The target is a predicted bacterial lactoylglutathione lyase, or possibly one domain of it: MQLGAFSISLSVKDLKASQSFYEALGFITMGDYSDQGWMMLKNGDTIIGLFKGMFEGNMLTFNPGWDQNAQNLDDFDDVRVIQNHLKKAGIELSEEADPDSKGPAHITLKDPDGNVILIDQHRS

The starting binder is an antibody Fv: VH: QVQLVQSGAEVKKPGASVKVSCKAFGYSSVMAFVHWVRQAPGQGLEWVGWIFFFNGKTNYAQKFQGRVTMTRDTSISTAYMELSRLRSDDTAVYYCARLHWFNIDTEIWGQGTMVTVSS VL: DIQMTQSPSSVSASVGDRVTIACRASESIDSALNWYQQRPGKAPQLLIYAASKLQSGVPSRFSGSGSGTDFTLTINSLQPEDFATYYCQQTYESPATFGGGTKLEIK

This is the structural model for those sequences.
């Protein structure tokens, strides 16, 4: 089962302090939208979003059908297919996609420890 | 493909309210920010505010505090901007623009909604 | 609020010219600056984000530079489609203020 692109959204208290920390680890700031309370940082294929005051806890994000540059993959597992597999495995979803819909959609779930997972498809 | 479609032009009297819609097609809105920007005839761009689709958090320019309300309906991927107690100097084209934190090199704008306030 | 001052307010140029447009912030905004192009009767389009990074599909004749308070948009070898109004916008703090615009006209 292919989940697509991966990133982590970190809930932070101070955007500039966290930016400096991750830049010291070799991350490059790709987008600075401090007016909205977020930044996007990259180190090679590793992607981190820094978010201040937007949500609690950290979030794992997968983007079915995208590579790490938000470019379409030739072949991928649709989020509704992923949803069906998870439900058959007895996994409870927090938010579900309409199984009769097509194209962009998302689902959310929590792992056994309450870590939030967002599976967010941006393509048809 | 991917686009923002705004509601049609509005003509209003001073003191009325207007509600402009901005519907997204062809992308997921859950982690998106929608900005509202206006432009009076012959004038520059003026930022009005933003809404975050995930939880509906908003931020407004102080000039519009108390007169603007931004909302969203996640089930139909639609953002709304309502401006109340309209004045003639609120006459402008109102744009929505969407930016997603992961795909930051692709910002998308709606076609604009003309709001005319005249007595 | 952070004030964004653009200069010049207008410029006349010929196809093939090199044009620079300046944007100054009233306080440091690091590199949190966007540049927009707006053709007559159209919505604005993002050209450059984070002071120097090109939006997908933007021609390489556009470039941005600067950090802190002083920023420049450069257009090398102007094309007919480049005659438009250009705006800067800071994304450092709310409200995300725009500059006053620079109208680029054909000479």
């Amino acid at each position: 089962m292919q989940l697509g692109a991966f990133s982590i959204s970190l809930s932070v208290k101070d955007l500039k302090a966290s930016q400096s920390f991750y830049e010291a680890l070799g991350f490059i700031t790709m987008g600075d939208y401090s007016d909205q309370g977020w930044m996007m940082l990259k180190n090679g294929d590793t992607i981190i979003g820094l978010f201040k005051g937007m949500f609690e806890g950290n979030m794992l994000t997968f983007n079915p059908g995208w590579d790490q540059n938000a470019q379409n993959l030739d072949d991928f597992d649709d989020v509704r297919v992923i949803q069906n597999h998870l439900k058959k495995a007895g996994i409870e979803l927090s938010e579900e996609a309409d199984p009769d819909s097509k194209g962009p959609a998302h689902i959310t779930l929590k792992d056994p420890d309450g870590n939030v997972i967002l599976i967010d498809q941006h393509r048809s | 493909q991917v686009q923002l479609v705004q509601s049609g032009a509005e003509v209003k009297k001073p003191g009325a309210s207007v509600k402009v819609s901005c519907k997204a097609f062809g992308y997921s809105s859950v982690m998106a920010f929608v900005h509202w920007v206006r432009q009076a005839p012959g004038q520059g761009l003026e930022w009005v505010g933003w809404i975050f689709f995930f939880n509906g958090k908003t931020n407004y320019a102080q000039k519009f505090q108390g007169r603007v309300t931004m909302t969203r309906d996640t089930s139909i991927s639609t953002a709304y901007m309502e401006l109340s107690r309209l004045r003639s100097d609120d006459t402008a084209v109102y744009y929505c623009a969407r930016l997603h934190w992961f795909n930051i090199d692709t910002e998308i704008w709606g076609q604009g909604t003309m709001v005319t306030v005249s007595s | 609020d952070i004030q964004m001052t653009q200069s010049p307010s207008s410029v006349s140029a010929s196809v093939g010219d090199r044009v620079t447009i300046a944007c100054r912030a009233s306080e440091s905004i690091d590199s949190a600056l966007n540049w927009y192009q707006q053709r007559p009767g159209k919505a604005p389009q993002l050209l450059i984000y984070a002071a120097s990074k090109l939006q997908s599909g933007v021609p390489s004749r556009f470039s941005g530079s600067g950090s802190g308070t002083d920023f420049t948009l450069t257009i090398n070898s102007l094309q007919p489609e480049d005659f438009a109004t250009y705006y800067c916008q800071q994304t450092y703090e709310s409200p995300a203020t725009f500059g006053g615009g620079t109208k680029l006209e054909i000479k």

The site is a largely hydrophobic face of target strands, including W38, M40, I47, F51 and L118, bordered by loops bearing M54 and W66. The heavy-chain loops cover this face, while the light-chain loops meet a polar edge at target K16 and D32 to D35. Residues are numbered sequentially along each chain. All structures and effects on binding described here come from computation, not measurement.

## Variant 1

Heavy-chain F102G and light-chain T91S are made in the starting design, the first incumbent. F102, in CDR-H3, rests against target A5, S7, I47, W66 and A70. T91, in CDR-L3, touches target Y33 and hydrogen-bonds to the surrounding backbone.

The pair is predicted to be severely damaging. No reliable binding geometry emerges, so contacts cannot explain the result, although removing so well surrounded a ring is a plausible cause.

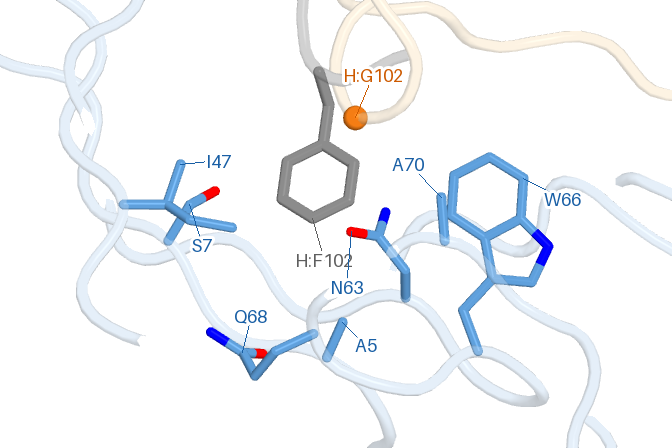
Heavy-chain F102G near target I47, W66 and A70, with the old side chain gray, the new residue orange and target residues blue. Throughout, dashed lines are the polar contacts of just the one model drawn; some don't hold up in repeat predictions, and the text doesn't count them.

## Variant 2

This variant combines heavy-chain H100D and W101Y with light-chain A96S. In CDR-H3, H100 hydrogen-bonds to target H122, and W101 lies against target S7, W38, M40, I47, G49 and F51. A96 touches target D35.

The variant comes out ahead in the prediction and becomes the incumbent, with all three substitutions carried forward. Y101 retains much of the aromatic packing and adds hydrogen bonds to target S7 and S9, while D100 and S96 only graze their partners. Tyrosine probably suits a hydrophobic patch edged by serines, though its contribution is not isolated.

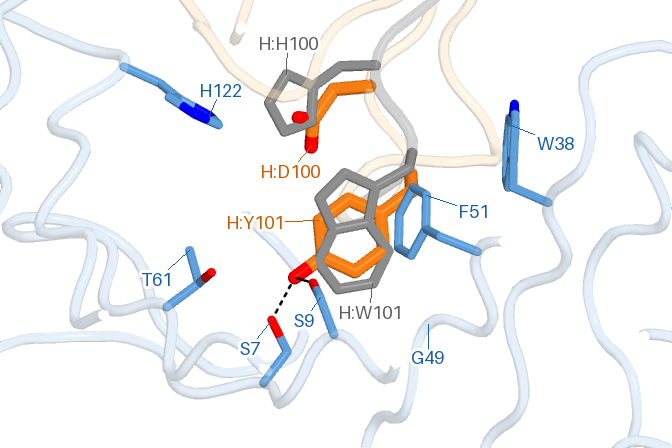
Heavy-chain W101Y and H100D with target S7, S9, W38, F51 and H122.

## Variant 3

The substitutions are light-chain D30G and E93D. D30, in CDR-L1, forms a salt bridge with target K16 but sits near the like charge of target D32. E93 grazes target D35.

The pair is predicted to be tolerated, and the incumbent stays. G30 makes no lasting contact, D93 remains peripheral, and light-chain S96 gains a hydrogen bond to target D35. Losing an attraction and a repulsion together may roughly balance.

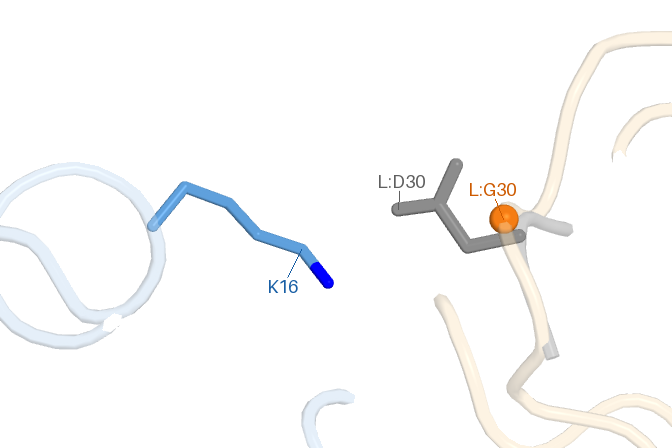
Light-chain D30G beside target K16.

## Variant 4

Heavy-chain F102G is now paired with light-chain S96T. F102 fills the pocket formed by target A5, S7, I47, W66, Q68 and A70, while S96 scarcely reaches target D35.

This combination is computed to be unfavorable. T96 packs against D35, but G102 only skims W66 and A70, and heavy-chain Y101 loses its hydrogen bond to target S9. The emptied pocket is the likely cost.

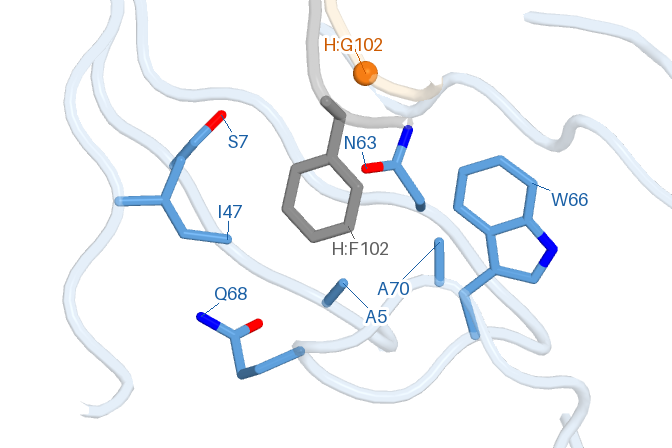
Heavy-chain F102G among target A5, S7, I47, W66, Q68 and A70.

## Variant 5

Light-chain D30Q and N34F both alter CDR-L1. D30 pairs with target K16, and N34 lightly touches target Y33.

The variant falls far behind the incumbent in the prediction. Q30 loses the salt bridge, and F34 packs against Y33. Because variant 3 tolerates losing that bridge, suspicion falls on the bulky F34, but the contacts show no clear cause.

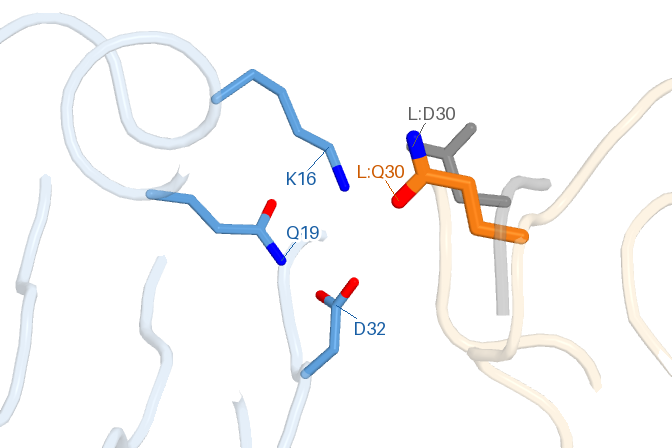
Light-chain D30Q with target K16, Q19 and D32.

## Variant 6

Heavy-chain Y101F and I104L both alter CDR-H3. Y101 hydrogen-bonds to target S7 and S9 and lies against W38 and F51. I104 contacts target G31, Y33, W38 and M40.

The computed effect is about neutral, leaving the incumbent in place. F101 gives up the serine hydrogen bonds but reaches target M40 and I47, while L104 contacts target M30, W38 and M40. Extra nonpolar packing may compensate for the missing hydroxyl.

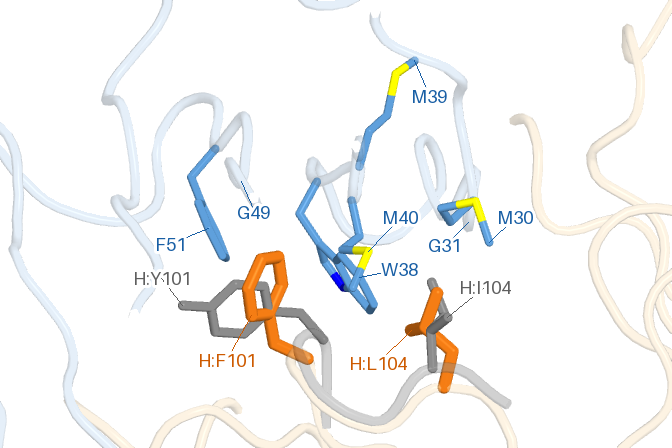
Heavy-chain Y101F and I104L with target M30, W38, M40 and F51.

## Variant 7

Heavy-chain Y101M accompanies light-chain D30E and Y92S. Y101 spans target S7, S9, W38, G49 and F51, D30 pairs with target K16, and Y92 shares a backbone hydrogen bond with target D35.

Together they are computed to be strongly unfavorable. E30 preserves the salt bridge, but M101 retains only W38 and F51, and S92 loses the backbone bond. Loss of the ring at 101, a loosened CDR-L3, or both could be responsible.

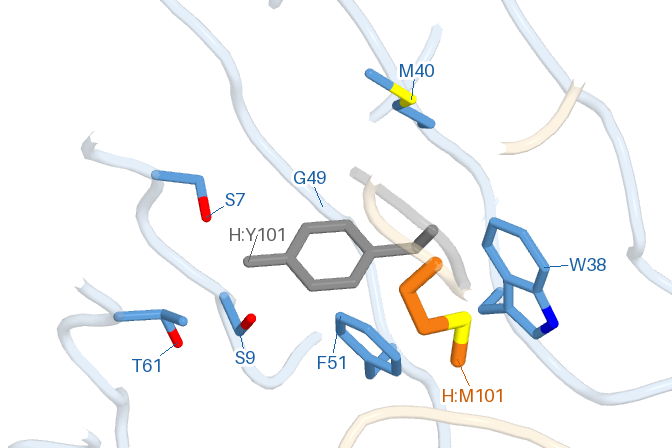
Heavy-chain Y101M with target S7, S9, W38 and F51.

## Variant 8

Here heavy-chain F102Y joins light-chain T91S. F102 occupies the pocket by target I47 and W66, and T91 holds the target segment from D32 to D35.

The prediction puts this variant far behind. S91 reproduces the threonine's contacts. Y102, however, keeps only W66 of its former partners and meets target N63 and H122, while heavy-chain Y101 loses its bond to target S9. The pocket seems to accommodate the added hydroxyl poorly, although a cost from T91S cannot be excluded.

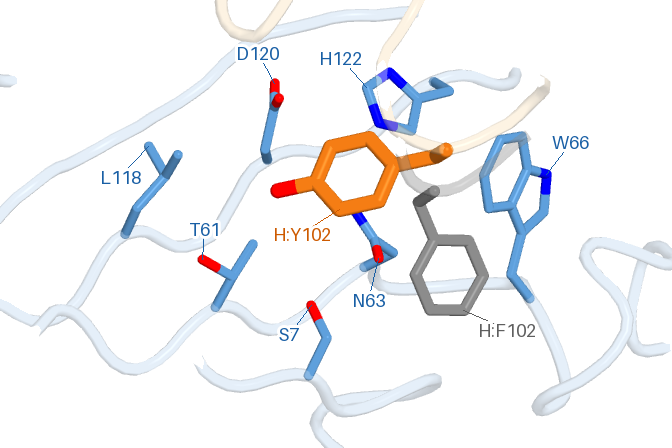
Heavy-chain F102Y with target S7, N63, W66 and H122.

## Variant 9

The substitutions are heavy-chain F52L and Y101I. F52, in CDR-H2, leans on target M54, and Y101 links the target's S7 and S9 with its W38 and F51.

They are predicted to be highly damaging. L52 still touches M54, but I101 keeps only W38 and F51, and CDR-H1 loses packing against target W66, P104 and L118. As with methionine, an aliphatic side chain at 101 appears unable to replace a flat ring.

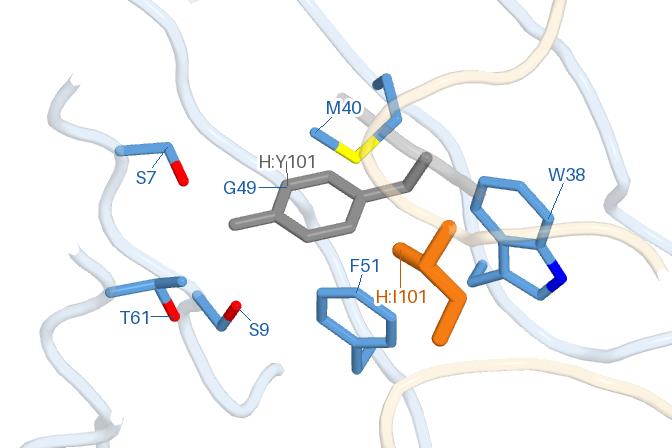
Heavy-chain Y101I with target S7, S9, W38 and F51.

## Variant 10

Heavy-chain F33Y is combined with light-chain A32K. F33, in CDR-H1, contacts target Q36, W38 and M54, while A32, in CDR-L1, touches target D32.

The variant comes out behind in the prediction. Y33 keeps the same partners, and K32 adds a salt bridge to target D32 and a hydrogen bond to target S34. However, heavy-chain Y101 loses its bonds to target S7 and S9. A shifted fit, or the cost of stripping water from new polar groups, may outweigh the gains.

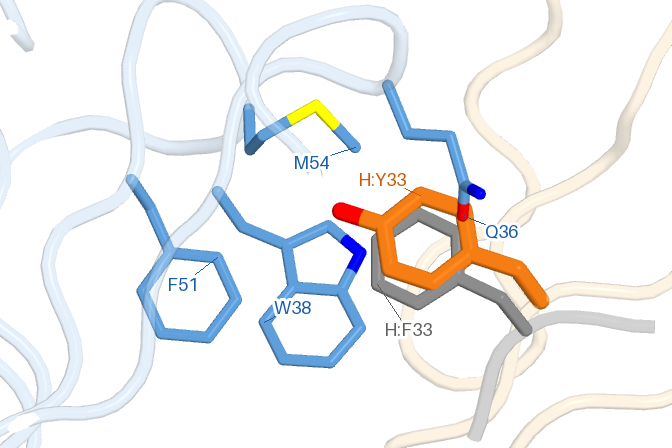
Heavy-chain F33Y with target Q36, W38, F51 and M54.

## Variant 11

Light-chain K53R and E93D each preserve charge. K53, in CDR-L2, lies against target M30, and E93 has only marginal contact with target D35.

The pair is predicted to be advantageous, and both substitutions enter the new incumbent. The contacts are unchanged and do not explain the gain. Arginine's broad guanidinium group may cover M30 better, but neither substitution is tested alone.

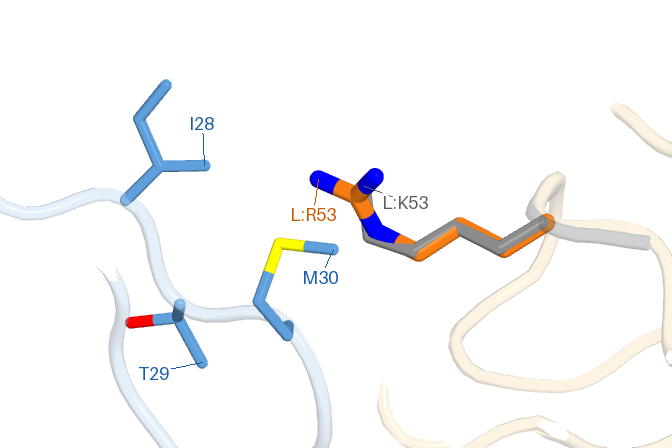
Light-chain K53R with target I28, T29 and M30.

## Variant 12

This variant carries heavy-chain H35T and L99Y. H35, in CDR-H1, packs against target Q36 and hydrogen-bonds to it. L99, in CDR-H3, contacts target Y33 and W38.

The result is computed to be unfavorable. Y99 keeps the leucine's partners and takes over the hydrogen bond to Q36, which T35 now hardly reaches. The larger ring may crowd this part of the interface.

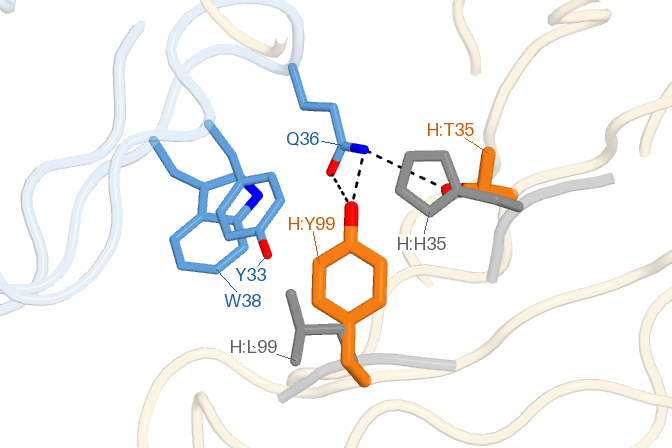
Heavy-chain L99Y and H35T with target Y33, Q36 and W38.

## Variant 13

Heavy-chain H35T is now paired with heavy-chain V30I, also in CDR-H1. H35 bonds to target Q36, while V30 touches target H106 and L118 and makes a backbone hydrogen bond to target D120.

This variant is computed to be favorable and becomes the incumbent. I30 keeps those contacts and adds packing against D120, T35 hydrogen-bonds to Q36, and heavy-chain Y101 reaches target M40. Isoleucine's extra carbon plausibly fills spare room. The result also suggests that L99Y, at least alongside T35, is the liability in variant 12.

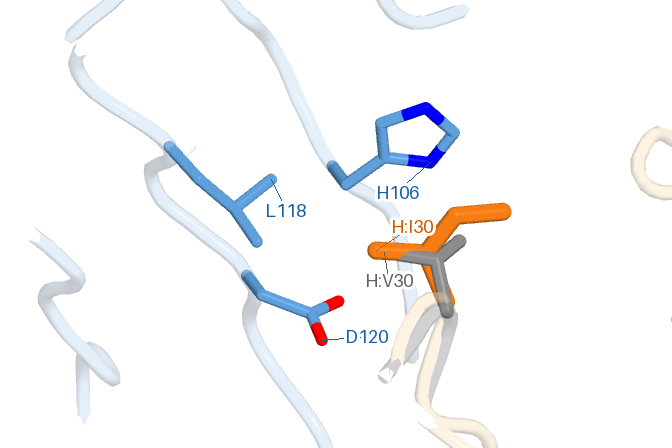
Heavy-chain V30I with target H106, L118 and D120.

## Variant 14

The substitutions are light-chain Y49H and D93S. The framework residue Y49 brushes target M30 and Y33, and D93 brushes target D35.

Predicted binding is essentially unchanged, so the incumbent stands. H49 gains a hydrogen bond to the backbone of M30, while S93 stays peripheral. A bond at the rim may do little more than replace one with water.

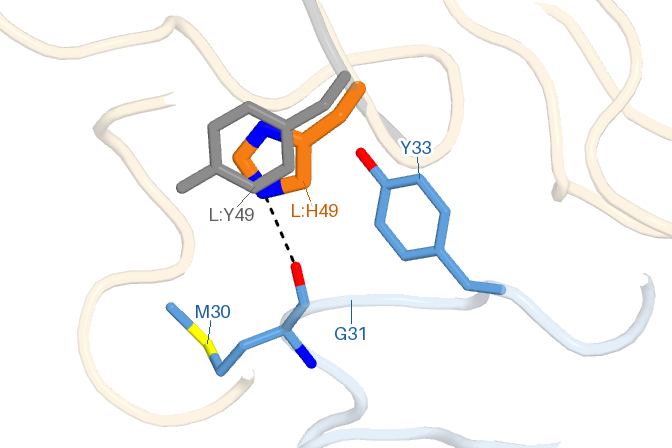
Light-chain Y49H with target M30, G31 and Y33.

## Variant 15

Heavy-chain F102I is combined with light-chain A32K. F102 contacts target A5, S7, I47, W66, Q68 and A70, and A32 touches target D32.

The combination is predicted to be severely damaging. K32 forms a salt bridge with D32 and hydrogen bonds to target Q19 and S34, but I102 reaches only I47 and W66. An underfilled pocket is a likely cause, although A32K, also present in the unfavorable variant 10, may contribute.

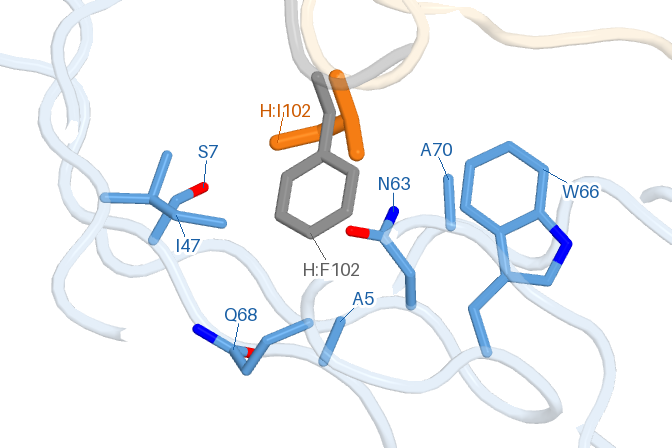
Heavy-chain F102I among target A5, S7, I47, W66, Q68 and A70.

## Final design and target preferences

Variant 13 is the best design overall and comes out far ahead of the start in the prediction, with a confidently modelled interface. It carries heavy-chain V30I, H35T, H100D and W101Y, and light-chain K53R, E93D and A96S.

Its sequence is: VH: QVQLVQSGAEVKKPGASVKVSCKAFGYSSIMAFVTWVRQAPGQGLEWVGWIFFFNGKTNYAQKFQGRVTMTRDTSISTAYMELSRLRSDDTAVYYCARLDYFNIDTEIWGQGTMVTVSS VL: DIQMTQSPSSVSASVGDRVTIACRASESIDSALNWYQQRPGKAPQLLIYAASRLQSGVPSRFSGSGSGTDFTLTINSLQPEDFATYYCQQTYDSPSTFGGGTKLEIK

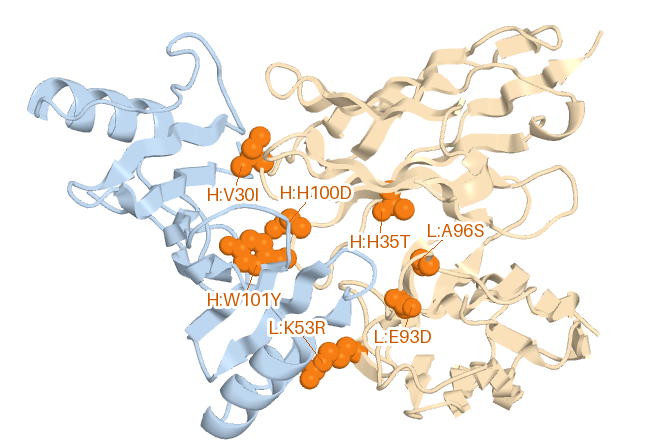
The final complex, with the target pale blue, the binder pale orange and side chains that differ from the start as orange spheres.

The predictions favor an interface built on adjacent aromatic rings in CDR-H3. Heavy-chain 102 is best served by phenylalanine in the pocket by target I47 and W66. Heavy-chain 101 suits tyrosine, which lies against target W38 and F51 while bonding to S7 and S9, though phenylalanine appears tolerated.

Around this core, the favored heavy-chain residues are I30 against target H106 and L118, F33 and F52 against target M54, aliphatic side chains at 99 and 104 against target W38, and a hydrogen-bonding residue at 35 for target Q36. Light-chain T91 and Y92 hold the backbone of the target's polar edge, and light-chain R53 covers target M30. Light-chain 93 appears permissive.

Because every variant combines substitutions, individual effects remain inferences. With that caution, the predictions argue against glycine, isoleucine or tyrosine at heavy-chain 102, aliphatic residues at heavy-chain 101, and added bulk at heavy-chain 99 or light-chain 32 and 34. They favor preserving the fit of the aromatic core over adding salt bridges or hydrogen bonds at the rim.